A tyrosine sits on one helix of our target, a bacterial SnoaL-like domain protein, with a phenylalanine and a histidine following on successive turns. A neighboring helix and a short loop leading into a strand complete the site, which we approach with a 73-residue minibinder. All the structures and binding effects here are computed, and none has been measured.

Here is the target: MVSNKVQRFLNSWKEGVIAIGKVYVNGGDYKKYAQEFISSHYAFSTEKVLFKPTFTKTKIFRNAQDEALSYFVKGDCEEDHGFALKPWEAITLKELNTIEENELIVAMGTLSFKPINLDQTTLVAFTFLLIDIDNALKIKVHHSSPVL

And here is the starting binder: SRRERFLRRQIKKHGGFFRVFFQVYLEDAKKEGAEDPEAAAFRRLRELVLDRYPDFEEDLDAITNGELLEIIN

The predicted pose of the binder on its target:
Amino acid sequence: MVSNKVQRFLNSWKEGVIAIGKVYVNGGDYKKYAQEFISSHYAFSTEKVLFKPTFTKTKIFRNAQDEALSYFVKGDCEEDHGFALKPWEAITLKELNTIEENELIVAMGTLSFKPINLDQTTLVAFTFLLIDIDNALKIKVHHSSPVL
Amino acid sequence: SRRERFLRRQIKKHGGFFRVFFQVYLEDAKKEGAEDPEAAAFRRLRELVLDRYPDFEEDLDAITNGELLEIIN
Repeated sequence: MVSNKVQRFLNSWKEGVIAIGKVYVNGGDYKKYAQEFISSHYAFSTEKVLFKPTFTKTKIFRNAQDEALSYFVKGDCEEDHGFALKPWEAITLKELNTIEENELIVAMGTLSFKPINLDQTTLVAFTFLLIDIDNALKIKVHHSSPVL
Repeated sequence: SRRERFLRRQIKKHGGFFRVFFQVYLEDAKKEGAEDPEAAAFRRLRELVLDRYPDFEEDLDAITNGELLEIIN
């Protein structure tokens, strides 16, 4: 069922973001792992990908893999701080709505991000356009915004 | 089978992703005092593989823990 496949994708995505942070804190090669995370979840290698991360203000869209990497783990872009390098203790799905049209799946919902050592969570609204590549869902369009 | 070989190839292609999780899960199981930390870590790793490849449950069941560890390393 579409909802179950989307929820499993989101579990993998959430676990990936948390793990980047754990690798970072432990002094591991978090940038290499983040590249693998992006390759596993985003369709950059085979498709055009459109990505507006939650907190970008100057380089708003990250439509190349290295631009997406910079958002998650801090590259050369001045505005980036490494979203995954917060690090996050837990990421919780709060709401999920899906539309399936032909071979495309749209998922729209909210995620609550709980940082390590802070009480306040960050609530984010997301939209994913998901496609099936080699029997795994990958992101073709990702847009997110903060919920204020 | 062809499906099992495909799954093995995909797990190996993303082995770096899965390997980090196995390490994390193993450490978590040890901290939680699990009687068999490796078994607990493999259960969570297998769920993660199913999160990526949900249609391949039977094919994953055919892969032993030892084989899975070799594939991701």

Each design carries mutations in the binder and is compared with its parent, the best design so far.

We begin with V24M and L50M. Val24, on the binder's first helix, grazes target Lys22, and Leu50, on the second, grazes target Arg8. In silico, the pair should lower affinity. Met24 packs against target Ala19 and Lys22, while Met50 stays marginal, so the contacts don't explain the loss.

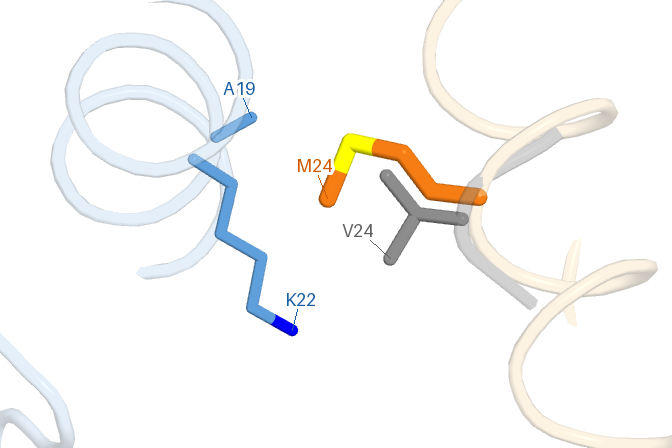
V24M beside target Ala19 and Lys22, with the old side chain gray, the new one orange and target residues blue. The close-ups each come from a single predicted structure, whose polar contacts are dashed; the text follows the consensus of the predictions, so the two can differ.

Next come F17H and D28E, both on the first helix. Phe17 lies against the target's Tyr33, Phe37 and His41, with a backbone hydrogen bond to Glu36, and Asp28 forms a salt bridge with target Lys22. Predicted binding is impaired. Glu28 keeps the bridge and His17 the hydrogen bond, but of the three rings, His17 reaches only Phe37. A smaller, more polar ring may cover this patch poorly.

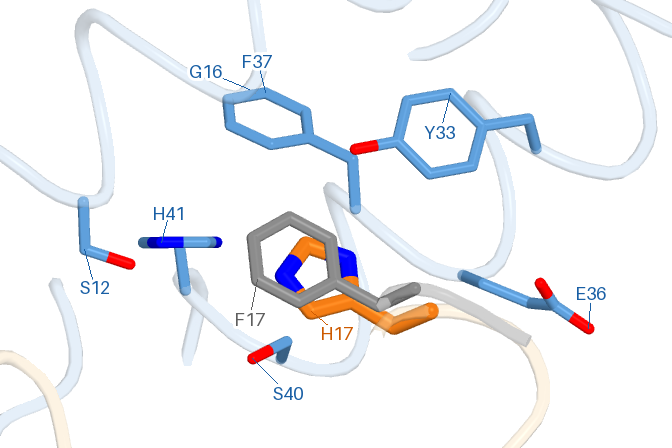
F17H with target Tyr33, Glu36, Phe37 and His41.

F17M replaces the same ring, and D51G removes a second-helix salt bridge to target Arg8. Relative to the parent, the modelled association is much weaker. Met17 lies against target Glu36 and Ser40, away from the aromatic residues, and Gly51 makes only glancing contact. Either loss could matter, and glycine may also loosen the helix.

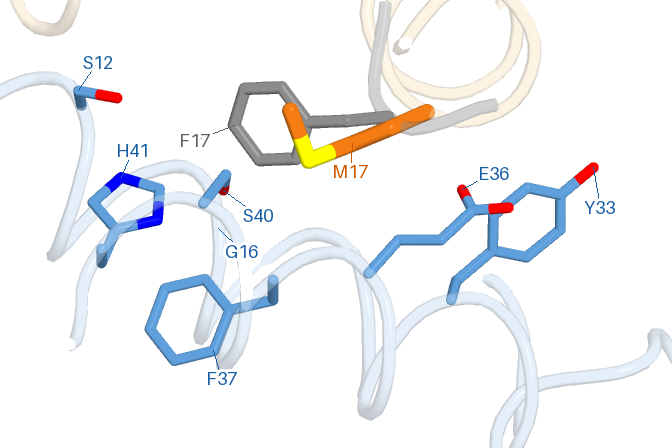
F17M with target Tyr33, Glu36, Phe37 and Ser40.

Now take I11L and R52W. Binder Ile11 has no steady partner. Arg52, on the second helix, hydrogen-bonds to the target backbone at Ser40 and Leu137 and to the Ser40 side chain, and rests against His41. Our calculations indicate that the pair strongly disfavors complex formation. No reliable pose emerges, perhaps because tryptophan cannot reproduce arginine's fan of hydrogen-bond donors.

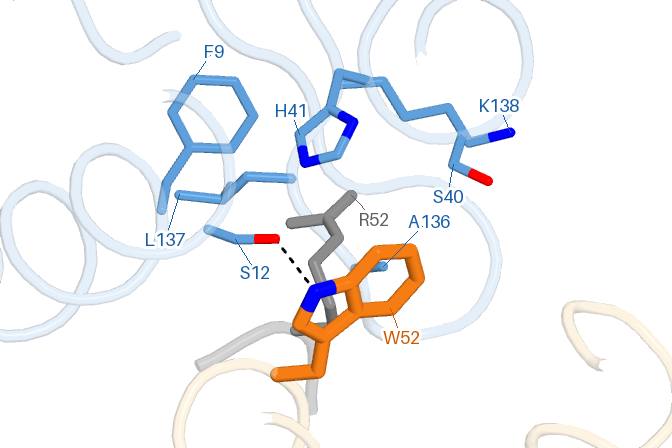
R52W with target Ser40, His41 and Leu137.

E47K reverses a second-helix charge that pairs with target Arg8, and R52M removes those same hydrogen bonds. Here the binder ends up with far worse predicted binding. Its placement is uncertain, though repulsion between Lys47 and target Arg8 could be adding to the loss of the arginine.

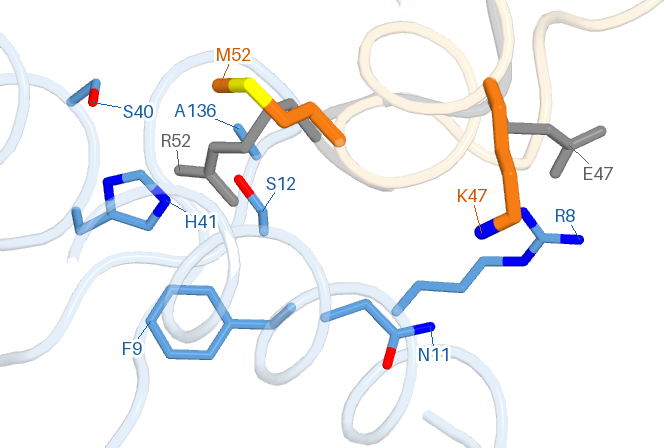
R52M and E47K with target Arg8, Ser40 and His41.

What about E47Q with R52M, so that the partner of target Arg8 becomes neutral? The predicted call is sharply reduced binding. Again there is no dependable pose, so charge reversal alone seems unable to account for the previous result.

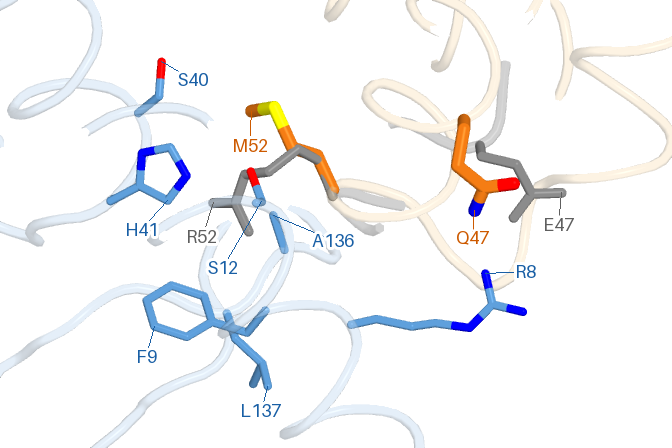
R52M and E47Q with target Arg8, Ser40 and Leu137.

L50G with R52M leaves Glu47 alone, removing the leucine that skims target Arg8 along with binder Arg52. In silico, affinity should fall steeply. Gly50 makes a backbone hydrogen bond to Arg8, and binder Pro54 and Glu57 engage it too, but Met52 only brushes its surroundings. The shared suspect is methionine, whose side chain has no donors to offer the target backbone.

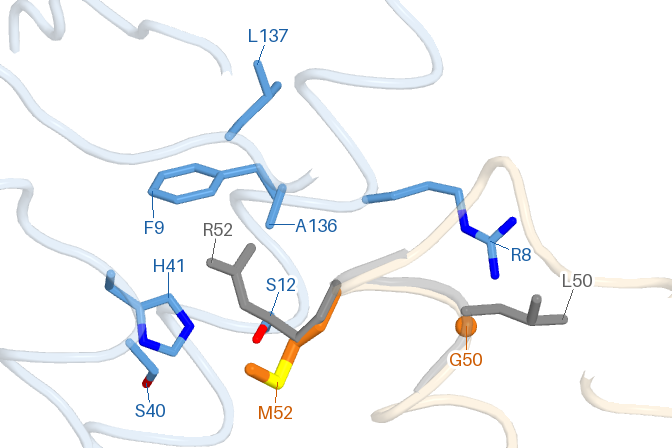
R52M and L50G with target Arg8, Ser40 and Leu137.

Back on the first helix, we try H14T and F17W. His14 just reaches target Lys138, and Phe17 covers the aromatic patch. Computed binding is preserved. Thr14 finds no steady partner, while Trp17 gives up Tyr33 but lies against target Gly16, Glu36, Phe37 and His41. A large ring apparently remains acceptable.

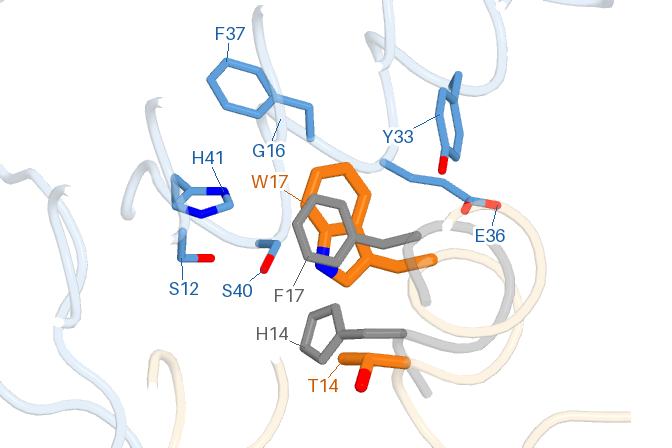
F17W and H14T with target Gly16, Glu36, Phe37 and His41.

V20I enlarges a first-helix contact with target Tyr33, and R52H shortens the side chain reaching target Ser40 and Leu137. Against the parent, the predicted association is greatly weakened. The binder cannot be placed with confidence. Histidine can donate hydrogen bonds, but probably lacks the reach.

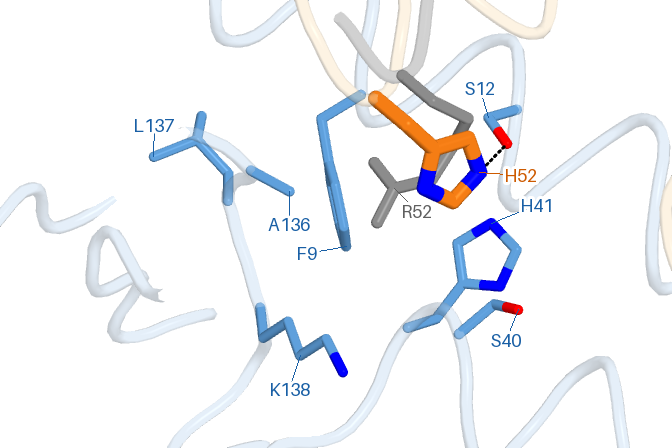
R52H with target Ser40, His41 and Leu137.

F17Q and Y53R replace two rings, one on the aromatic patch and one in the binder loop, against target Asn135 and Ala136. Our calculations strongly disfavor this complex. There is no trustworthy pose to inspect, but flexible polar chains plausibly make poor substitutes for flat packing surfaces.

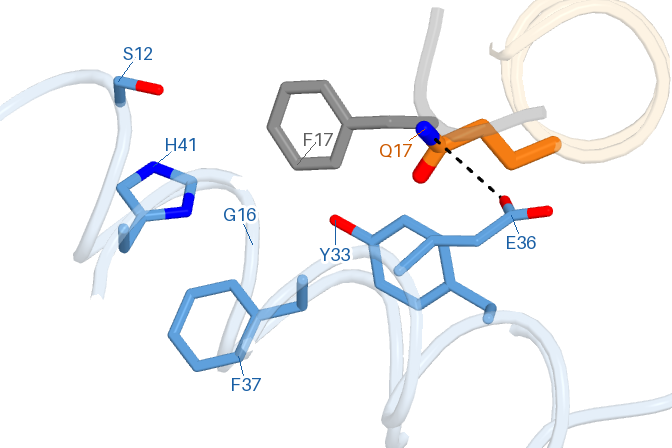
F17Q with target Tyr33, Phe37 and His41.

Then come G16W, at a first-helix glycine that grazes target Glu36, and R52L, at the hydrogen-bonding arginine. The binder is expected to end up binding far worse. No convincing pose appears. Leucine cannot supply the hydrogen bonds, and the added tryptophan might also crowd the interface.

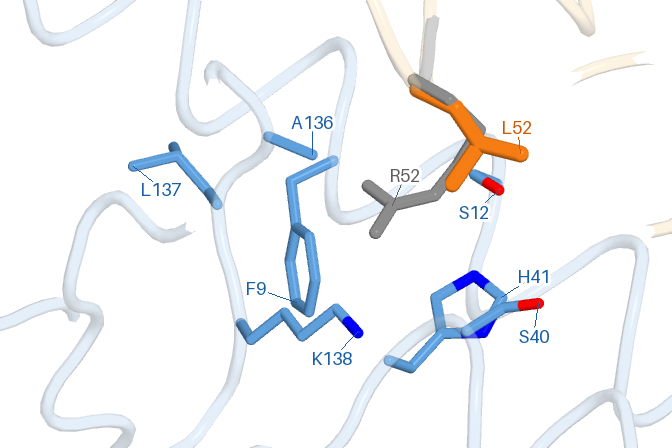
R52L with target Ser40, His41 and Leu137.

Consider L50Y and F56Y. Leu50 is only lightly in touch with target Arg8, and Phe56, in the binder loop, packs against target Asn135. The prediction is enhanced binding. Tyr50 now packs against Arg8, as does binder Pro54, and Tyr56 adds a hydrogen bond to Asn135. Tyrosine seems to suit these polar neighbors by offering both a flat face and a hydroxyl. We can't divide the credit, and both mutations enter the new parent.

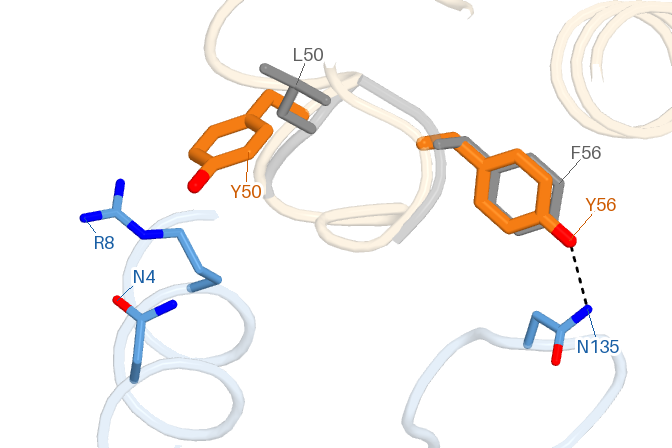
F56Y and L50Y with target Asn4, Arg8 and Asn135.

To this we add F21Q and D51N. In the parent, first-helix Phe21 rests on target Glu15, while Asp51 touches target Asn11 and forms its salt bridge with Arg8. In silico, these mutations should raise affinity substantially. Gln21 packs against target Tyr33 and hydrogen-bonds to it, and Asn51 stays against Arg8 without the bridge. Binder His14 and Tyr50 gain hydrogen bonds to target Ser40 and Arg8, respectively, while Arg52 keeps its backbone bonds but loses its other Ser40 bond and its His41 contact. An amide may suit the polar edge of Tyr33 better than a phenyl ring does. Both mutations are carried forward.

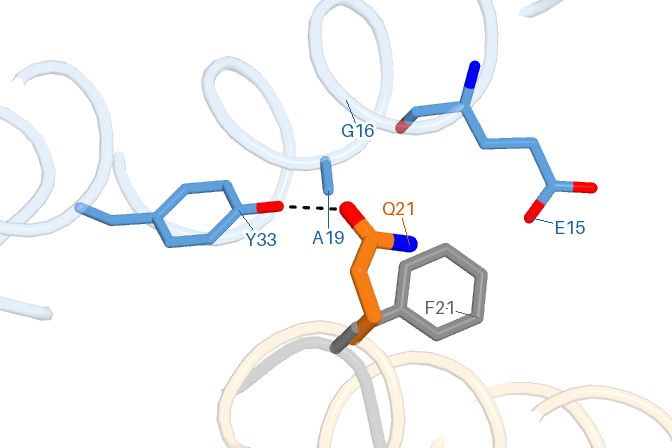
F21Q with target Glu15, Gly16, Ala19 and Tyr33.

H14F and Y50F remove the polar groups behind those new bonds to target Ser40 and Arg8. Modelled binding holds about level. Phe14 packs against target Ser39 and Ser40, and Phe50 remains on Arg8, suggesting that ring packing can suffice at these positions.

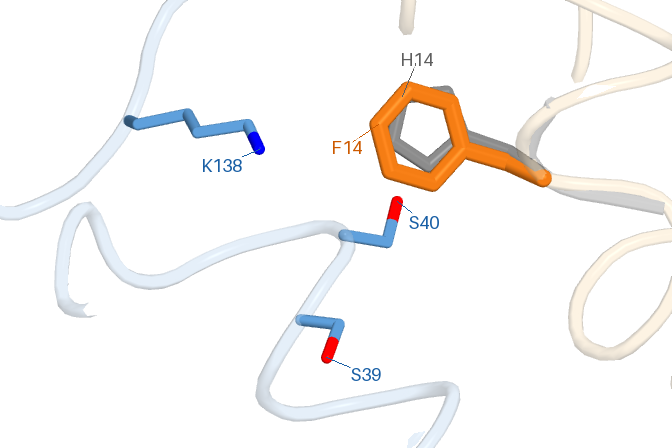
H14F with target Ser39, Ser40 and Lys138.

F17Y adds a hydroxyl to the ring on the aromatic patch, and D28N neutralizes the partner of target Lys22. Compared with the parent, the computed association weakens. Tyr17 keeps its packing and hydrogen-bonds to target Ser12, but Asn28 trades the salt bridge for a hydrogen bond, and binder His14 and Tyr50 lose their bonds. The lost charge or the cost of burying a hydroxyl could be responsible.

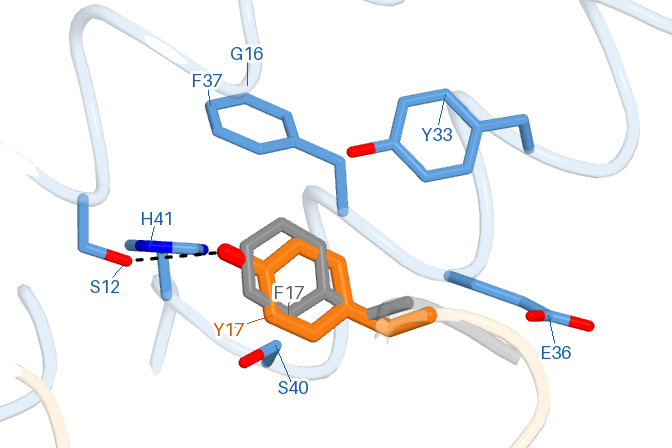
F17Y with target Ser12, Tyr33, Phe37 and His41.

F17A strips away that ring, while R52K alters the arginine, which now rests on target Ser12 and still bonds to the Ser40 and Leu137 backbone. The calculations weigh heavily against complex formation. No pose is reliable. Lysine keeps the charge without arginine's geometry, but the missing ring prevents us from blaming it alone.

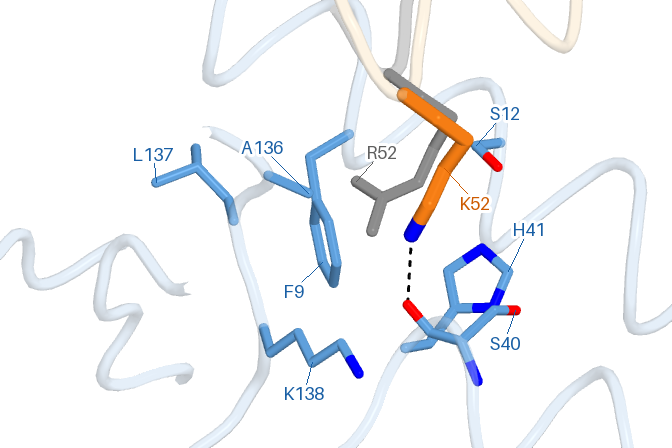
R52K with target Ser40, His41 and Leu137.

Q21N shortens the amide bonded to target Tyr33, and N51D returns aspartate to the position resting on target Arg8. The binder ends up with about the same predicted affinity. Asn21 keeps the hydrogen bond, and Asp51 restores the salt bridge as binder Tyr50 loses its bond to Arg8. This suggests that the earlier gain owes more to an amide at position 21 than to neutralizing position 51.

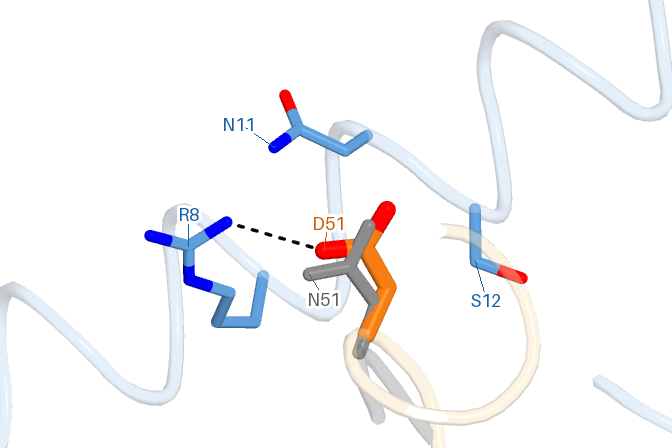
N51D with target Arg8, Asn11 and Ser12.

Now we turn to E27L and Y53H. First-helix Glu27 hydrogen-bonds to target Asn26, and Tyr53 lies against target Asn135 and Ala136. The predicted call is little change. Leu27 hardly reaches Asn26, and His53 stays on Ala136 and bonds to the Asn135 backbone, while binder Tyr56 loses its bond to that residue. The exchanges may roughly cancel.

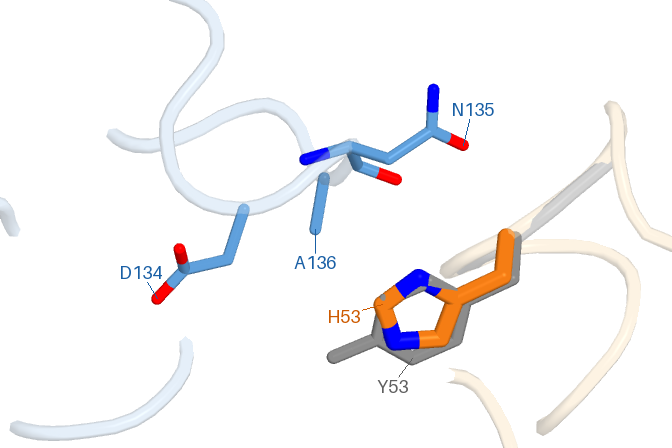
Y53H with target Asp134, Asn135 and Ala136.

Q21L and N51T replace the amides facing target Tyr33 and Arg8. In silico, affinity should drop sharply. Thr51 still packs against Arg8, but Leu21 makes only faint contact and cannot hydrogen-bond to Tyr33. Binder Arg52 also loses its bond to target Leu137, and binder Arg19 comes close to the like-charged target Lys32. This fits a preference for an amide at position 21, although threonine, a poor helix former, may contribute.

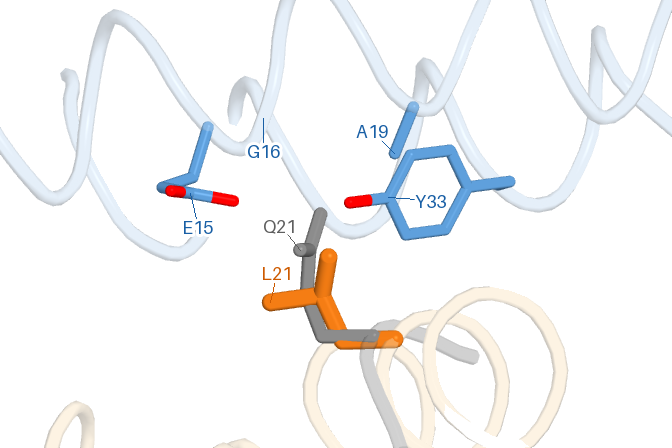
Q21L with target Glu15, Ala19 and Tyr33.

The best design overall carries F21Q, L50Y, D51N and F56Y. It is predicted to bind far better than the start, with a confidently modelled interface.

Its sequence is: SRRERFLRRQIKKHGGFFRVQFQVYLEDAKKEGAEDPEAAAFRRLRELVYNRYPDYEEDLDAITNGELLEIIN

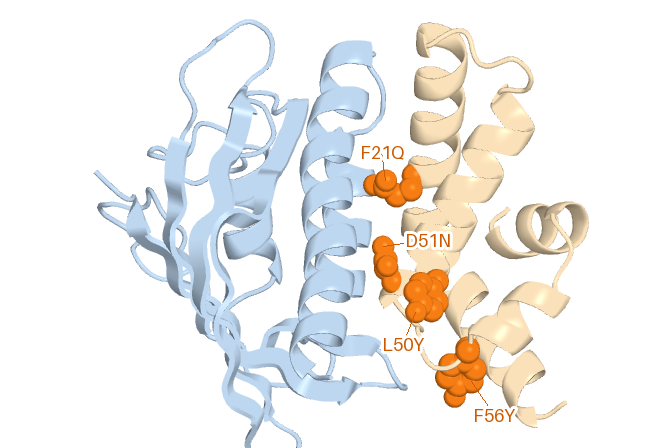
The final complex, with the target pale blue, the binder pale orange and side chains that differ from the start as orange spheres.

So what does this target want? Bearing in mind that every mutation came with a partner, the predictions favor arginine at binder position 52, reaching the target backbone at Ser40 and Leu137, and phenylalanine or tryptophan at 17, on the aromatic patch. They favor an amide at 21 for target Tyr33, a ring at 50 and asparagine or aspartate at 51 for target Arg8, and tyrosine or histidine at 53 with tyrosine at 56 along the target's Asn135 loop. Aspartate at 28 is worth keeping opposite target Lys22, while binder positions 14 and 27 look tolerant. The predictions argue against replacing Arg52, putting a small or flexible side chain at 17, or leaving a purely hydrophobic one at 21.